A tyrosine on a loop stands out in the binding site of this DUF2513 domain-containing protein from Mycolicibacterium mucogenicum, among other aromatic rings and several acidic side chains. The binder is a helical miniprotein of 84 residues. Nothing here is measured: every structure and every change in binding is a model's prediction.

Target: MTEPESGAQNTLRSEILDAAAYDWVPMIEVDQIVTQQQLAAGDSDRFDLVSTVLRALLGEGLVSVGDLPGDGNQVPDWGLSADAAVERVRGMYVDRHGEPEEWQYRIWFGLAQGDDARATSAG

Starting binder: SEELRRELEELKREGESLKIERWRERFEKEINLALDMLELFRKGKLPDLDPDEVISHLIARERRLADWVEEKLREEREERERRQ

Here is the predicted structure of the unmutated complex.
């Protein structure tokens, strides 16, 4: 069996990829997708869902994660393995969930492959 | 047949309504993101972020939003002309 993926996992995965195809995605947007689409019943389910989906996206090389991108059109990239990147996200988003300034706009996702919608060149 | 024609027309109408709703949701999301970041920046709630990078990011993002809006308006104009 290739998956016990839930419909919630598929929805969050699809919404993150759709958003990243348009422009860089801050962690607050990931969190809001879960809330607005009612993908989790409580915090424990929310954190498990988000961790699972992000680990898959990073591990499959579909997205990268990093600091706030500036005007240089850089793809956000801490340069960490998928597991290390997820643990860093968890240390900010899960461990300090009640302190939104610690994660809202400090964690950014972008498509790892070169679609122009998001990871445009400097020109 | 008349039944197939009616079904095709209904699917077209649903597709246009969903498209417009998704455009509106995208625009609102982008505006709310910019307002939220600006407000947090003004309140000093983003202390570890470089002010120049925050401003540069917001300017670049607003330029991309403007380009996106222009593209959608052009698409709508072209669709309208095809119906005439």
């Amino acid at each position: 069996m290739t998956e016990p993926e839930s419909g919630a996992q598929n929805t969050l995965r699809s919404e993150i990829l759709d958003a990243a195809a348009y422009d860089w995605v801050p962690m607050i947007e990931v969190d809001q997708i879960v809330t607005q689409q009612q993908l989790a019943a409580g915090d424990s389910d929310r954190f498990d869902l988000v961790s699972t989906v992000l680990r898959a996206l990073l591990g499959e090389g579909l997205v990268s994660v990093g600091d706030l991108p500036g005007d240089g059109n850089q793809v956000p990239d801490w340069g960490l393995s998928a597991d290390a990147a997820v643990e860093r996200v968890r240390g900010m988003y899960v461990d300090r969930h009640g302190e939104p300034e610690e994660w809202q706009y400090r964690i950014w996702f972008g498509l790892a492959q070169g679609d122009d919608a998001r990871a445009t060149s400097a020109g | 047949s008349e039944e197939l024609r009616r079904e095709l027309e209904e699917l077209k109408r649903e597709g246009e309504s969903l498209k417009i709703e998704r455009w509106r949701e995208r625009f609102e999301k982008e505006i709310n993101l910019a307002l939220d970041m600006l407000e947090l920046f003004r309140k000093g709630k983003l202390p570890d972020l470089d002010p120049d990078e925050v401003i540069s990011h917001l300017i670049a993002r607003e330029r991309r939003l403007a380009d996106w809006v222009e593209e959608k308006l052009r698409e709508e104009r072209e669709e309208r002309e095809r119906r005439q």

Edits are always to the binder, and each mutant is made from and compared with the parent sequence, the best design so far.

The first mutant changes methionine 37 to aspartate and aspartate 48 to threonine. Met37, on helix 2, rests against target Tyr105 and Trp108, while loop residue Asp48 pairs with target Arg106. Predicted binding with these edits worsens sharply. No reliable complex emerges, plausibly because a carboxylate is costly to bury against aromatic rings, though the lost charge pair may contribute.

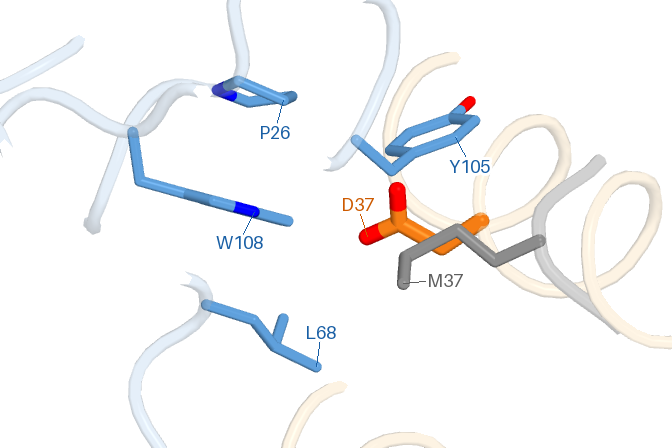
Methionine 37 to aspartate, overlaid on the parent pose, with the old side chain gray, the new one orange, and target Pro26, Leu68, Tyr105 and Trp108 blue. Dashes in these pictures mark polar contacts in a single prediction; the discussion ignores those that don't recur across predictions.

Next come aspartate 36 to histidine, aspartate 48 to lysine and glutamate 53 to aspartate. Asp36 hydrogen-bonds to target Tyr105, Asp48 pairs with Arg106, and Glu53, on helix 3, grazes target Leu68 and Gly70. This mutant is a stronger predicted binder than the parent sequence and replaces it. His36 keeps the hydrogen bond, Asp53 meets Gly70, and Lys48 forms a salt bridge with target Glu102 despite lying near the positive Arg106. The new pairing may help, but no edit is isolated.

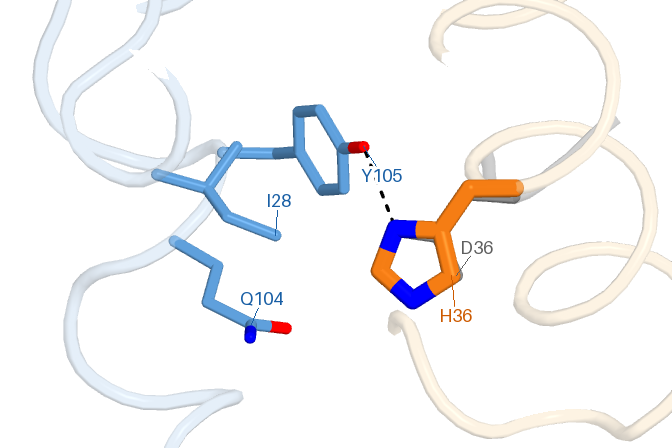
Aspartate 36 to histidine, with target Ile28, Gln104 and Tyr105.

Arginine 26 to tryptophan joins methionine 37 to tryptophan and arginine 61 to asparagine. Arg26 lies against target Tyr22, Met37 against Tyr105 and Trp108, and Arg61 touches target Asp23 while hydrogen-bonding to the Trp24 backbone. With these edits, the binder is expected to bind far less avidly. It cannot be placed reliably; crowding by the bulky Trp37 is one possible cause.

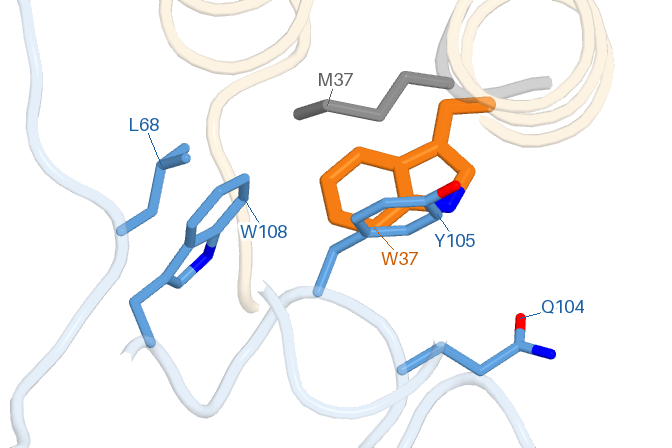
Methionine 37 to tryptophan, overlaid on the parent pose, near target Leu68, Tyr105 and Trp108.

On helix 3, the edits are aspartate 53 to serine and serine 56 to lysine. Asp53 touches target Gly70, and Ser56 hydrogen-bonds to the backbone of target Asp71. Modelled binding with this pair holds, and the parent sequence stays. Ser53 only skims the target loop, and Lys56 touches Asp71 without the hydrogen bond, suggesting that bond is dispensable.

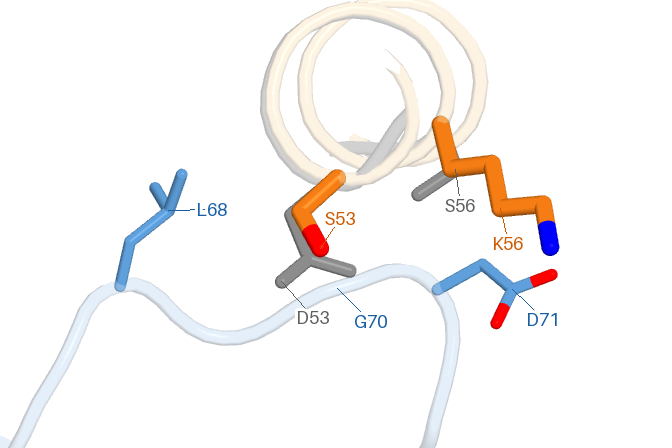
Aspartate 53 to serine and serine 56 to lysine, with target Leu68, Gly70 and Asp71.

Another mutant takes leucine 46 to isoleucine and leucine 65 to alanine. Leu46, in the loop, leans on target Tyr105; Leu65, on helix 3, brushes target Tyr22. It is a far weaker predicted binder than the parent sequence. Ile46 loses steady contact and Ala65 remains marginal, although binder Pro47 now meets target Glu101. Branching nearer the backbone may keep Ile46 from the ring, or alanine may weaken the binder's own packing.

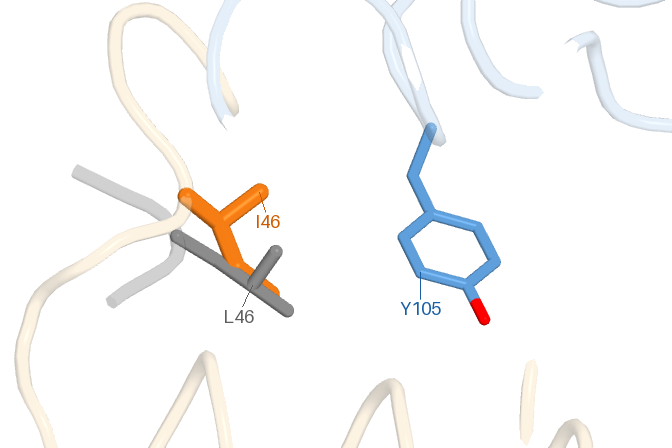
Leucine 46 to isoleucine, beside target Tyr105.

Leucine 33 to proline comes with arginine 61 to lysine and leucine 65 to glutamate. The old residues respectively contact target Pro26 and Tyr105, Asp23 and Trp24, and, faintly, Tyr22. So edited, the binder may well bind far less avidly, the model predicts. No dependable pose results. Proline, lacking a backbone amide hydrogen, could disrupt helix 2, though its effect is not separated from the others.

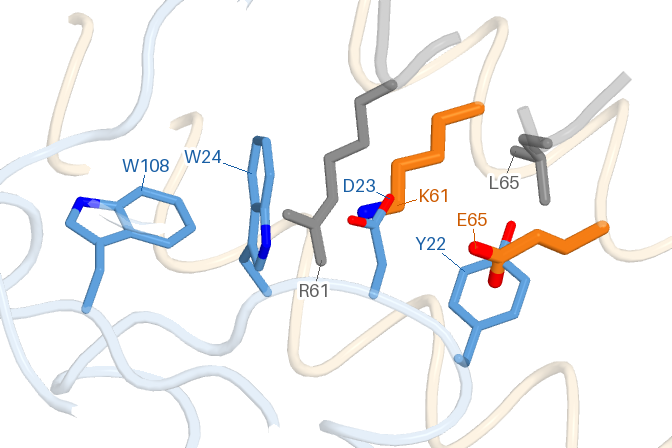
Arginine 61 to lysine and leucine 65 to glutamate, overlaid on the parent pose, near target Tyr22, Asp23 and Trp24.

The next pair is lysine 48 to phenylalanine and arginine 61 to alanine, replacing the partners of target Glu102 and of target Asp23 and Trp24. Computed binding with these edits worsens greatly. Phe48 settles against target Tyr105 and Arg106, but Ala61 hardly reaches Asp23, and binder His57 loses target Trp108. Added ring packing apparently cannot replace two positive charges facing acidic residues.

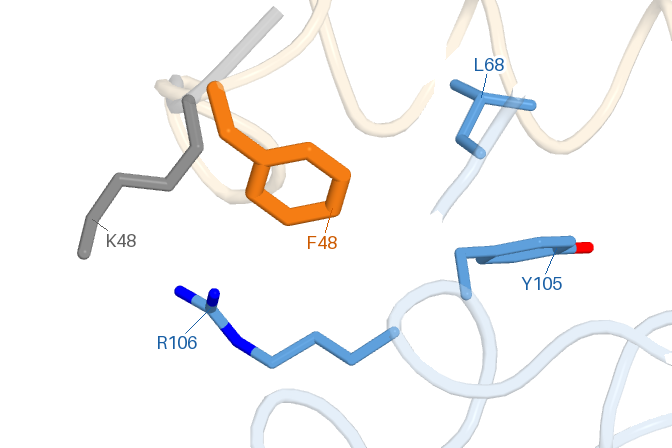
Lysine 48 to phenylalanine, with the parent overlaid on the new pose, near target Leu68, Tyr105 and Arg106.

Arginine 26 to alanine accompanies leucine 33 to valine and leucine 65 to glutamate. Arg26 and, lightly, Leu65 touch target Tyr22, while Leu33 touches target Pro26 and Tyr105. This mutant is predicted to be a much weaker binder than the parent sequence. Without a trustworthy complex, lost packing from the shortened side chains is only a guess.

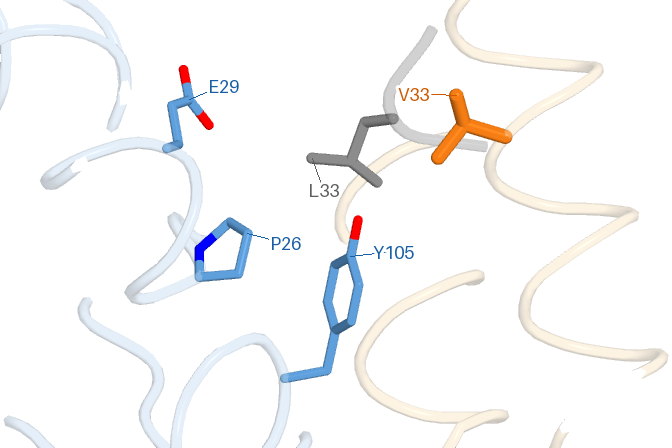
Leucine 33 to valine, overlaid on the parent pose, near target Pro26, Glu29 and Tyr105.

Leucine 33 to phenylalanine and arginine 61 to tyrosine alter the residues facing target Pro26 and Tyr105, and target Asp23 and Trp24. With both rings, the binder is expected to bind much less avidly. Its placement is again uncertain, perhaps because rigid rings fit poorly where flexible chains sit.

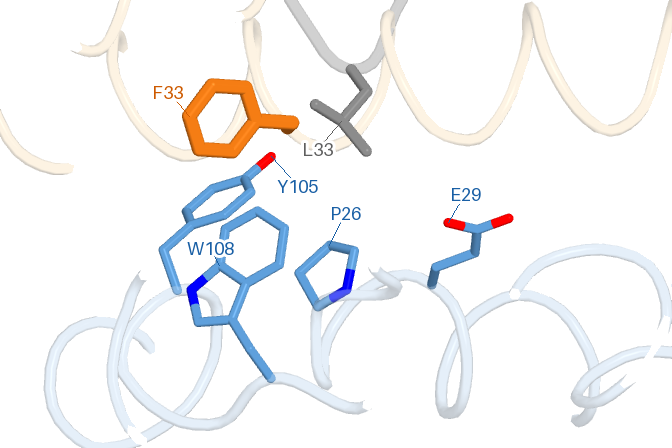
Leucine 33 to phenylalanine, overlaid on the parent pose, near target Pro26, Glu29, Tyr105 and Trp108.

Next are asparagine 32 to aspartate, serine 56 to arginine and histidine 57 to phenylalanine. Asn32 has no lasting contact, and Ser56 bonds to target Asp71. His57 nestles among target Trp24, Leu68, Pro69 and Trp108, hydrogen-bonding to the Pro69 backbone. Predicted binding with these edits holds, and they are not kept. Phe57 preserves the packing without the hydrogen bond, while Arg56 only grazes the target. A ring may be the main requirement at position 57.

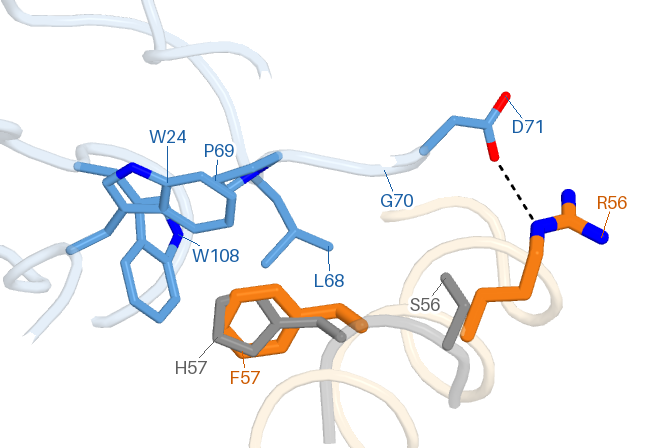
Histidine 57 to phenylalanine and serine 56 to arginine, with target Trp24, Leu68, Pro69, Asp71 and Trp108.

Histidine 57 to phenylalanine returns in that pocket alongside glutamate 30 to aspartate. Glu30, on helix 2, lies against target Tyr22, near the like-charged Asp23. This mutant is a weaker predicted binder than the parent sequence. Phe57 packs as before, but Asp30 falls out of contact. Since the previous mutant tolerates Phe57, the shorter acid is the likelier cause.

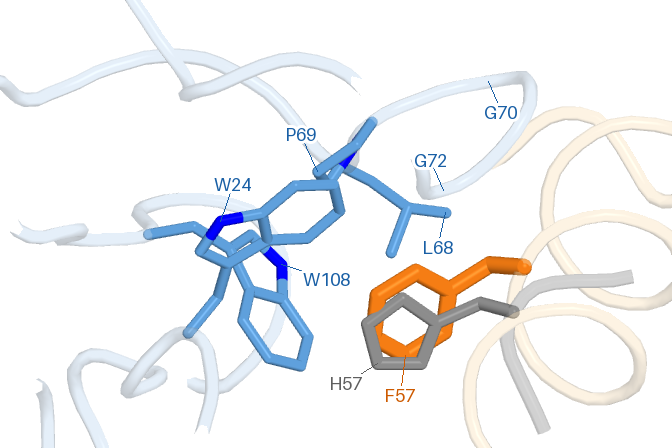
Histidine 57 to phenylalanine, with target Trp24, Leu68, Pro69 and Trp108.

Lysine 48 to tyrosine and arginine 61 to glutamine revisit the residues beside target Glu102 and Asp23. With these edits, the modelled binder may well bind far less avidly. Tyr48 meets target Leu68 and Arg106, and Gln61 hydrogen-bonds to Asp23, but the binder shifts and its His57 loses Leu68 and the bond to Pro69. Again, the two positive charges may help position the binder.

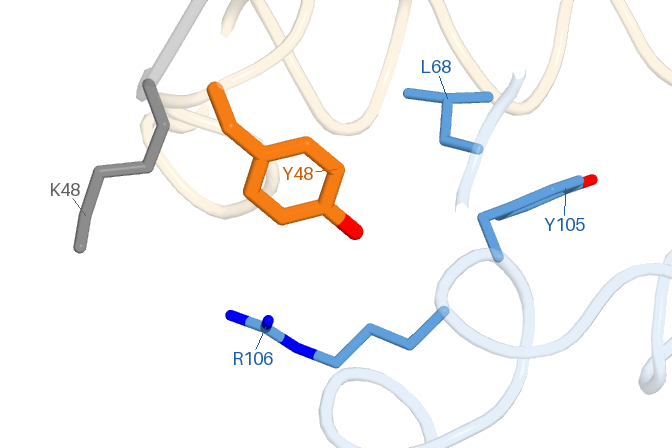
Lysine 48 to tyrosine, with the parent overlaid on the new pose, near target Leu68, Tyr105 and Arg106.

Arginine 22 to lysine is paired with arginine 61 to lysine. Arg22 makes no steady contact; Arg61 touches target Asp23 and bonds to the Trp24 backbone. Predicted binding with these edits improves, and this mutant becomes the parent sequence. Lys22 stays clear of the target, Lys61 trades the backbone bond for a salt bridge with Asp23, and binder Arg26 gains one with target Glu29. Better charge pairing is a plausible reason, though neither edit is tested alone.

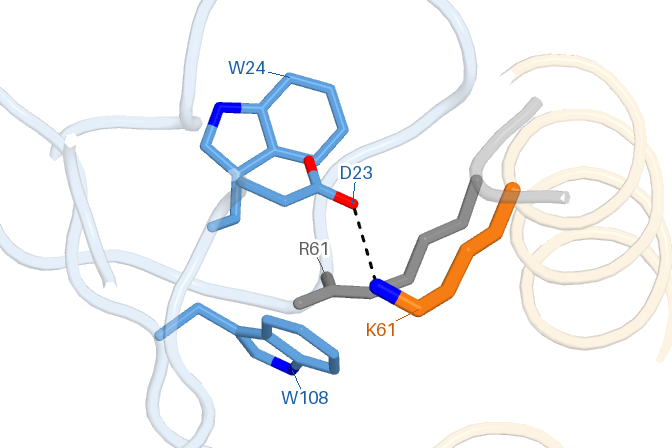
Arginine 61 to lysine, with target Asp23, Trp24 and Trp108.

Then come glutamate 30 to tyrosine and aspartate 53 to methionine. Glu30 rests on target Tyr22 near Asp23 and Glu29, and Asp53 now just brushes target Leu68. This mutant is computed to be a far weaker binder than the parent sequence. Tyr30 touches target Ala19, Tyr22 and Asp23 and bonds to the Ala19 backbone, while Met53 stays peripheral. Binder Arg26 switches from target Glu29 to Asp18, and binder Leu49 loses Leu68. The ring may displace its neighbours, but the contacts do not clearly explain so large a loss.

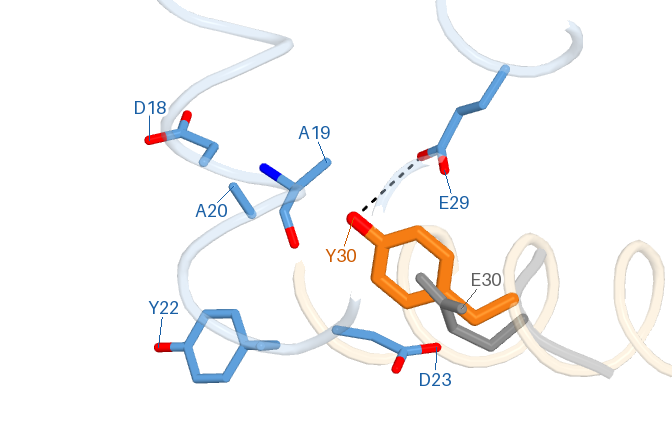
Glutamate 30 to tyrosine, with target Asp18, Ala19, Tyr22, Asp23 and Glu29.

Glutamate 30 to methionine, again beside target Tyr22, comes with arginine 64 to glutamine. Arg64, on helix 3, pairs with target Asp23 and lies against Trp24. Modelled binding with these edits worsens steeply. The binder shifts, Met30 touches Asp23 instead of Tyr22, and Gln64 makes no lasting contact. Losing the salt bridge probably contributes, though position 30 may matter too.

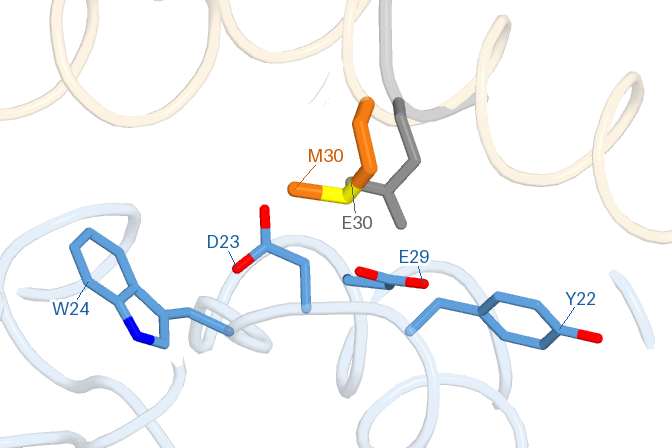
Glutamate 30 to methionine, with target Tyr22, Asp23, Trp24 and Glu29.

Leucine 33 to isoleucine joins leucine 46 to phenylalanine and leucine 49 to valine. Leu33 touches target Glu29 and bonds through its backbone to Tyr105, Leu46 grazes that tyrosine, and Leu49 contacts target Leu68, Tyr105 and Arg106. With these edits, the binder is expected to bind far less avidly. Ile33 meets target Pro26 and Phe46 rests on Tyr105, but Val49 scarcely reaches Leu68. The two side chains branched near the backbone may fill this surface less well than leucine.

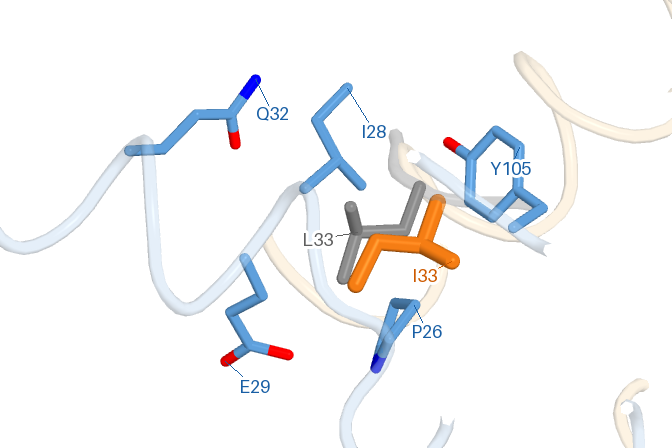
Leucine 33 to isoleucine, with target Pro26, Ile28, Glu29, Gln32 and Tyr105.

The best design carries arginine 22 to lysine, aspartate 36 to histidine, aspartate 48 to lysine, glutamate 53 to aspartate and arginine 61 to lysine. It is predicted to bind far better than the start, with a confidently modelled interface.

Final binder: SEELRRELEELKREGESLKIEKWRERFEKEINLALHMLELFRKGKLPKLDPDDVISHLIAKERRLADWVEEKLREEREERERRQ

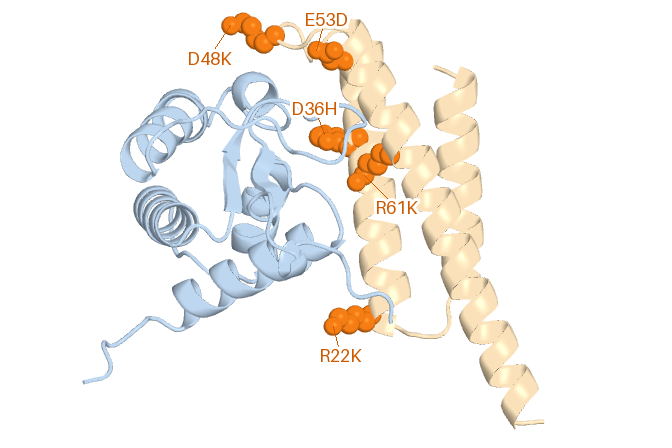
The final complex, with the target pale blue, the binder pale orange and side chains that differ from the start as orange spheres.

The predictions favor a binder that surrounds target Tyr105, Trp108 and Leu68 with flexible nonpolar side chains, here Leu33, Met37, Leu40 and Leu49, supported by His36 and a histidine or phenylalanine ring at 57. Around this core they favor positive charges facing the target's acids: Lys48 toward Glu102, Lys61 and Arg64 toward Asp23, and Arg26 toward Glu29. Binder Glu30, Leu65 and Trp68 cover target Tyr22, while positions 53 and 56 appear to accept other polar residues.

The predictions disfavor mutants with charge or extra bulk at 37, proline, a ring or branching near the backbone at 33, a shorter chain at 49, neutral residues at 48, 61 or 64, or replacements for Glu30. Every mutant combines edits, so each of these preferences remains an inference.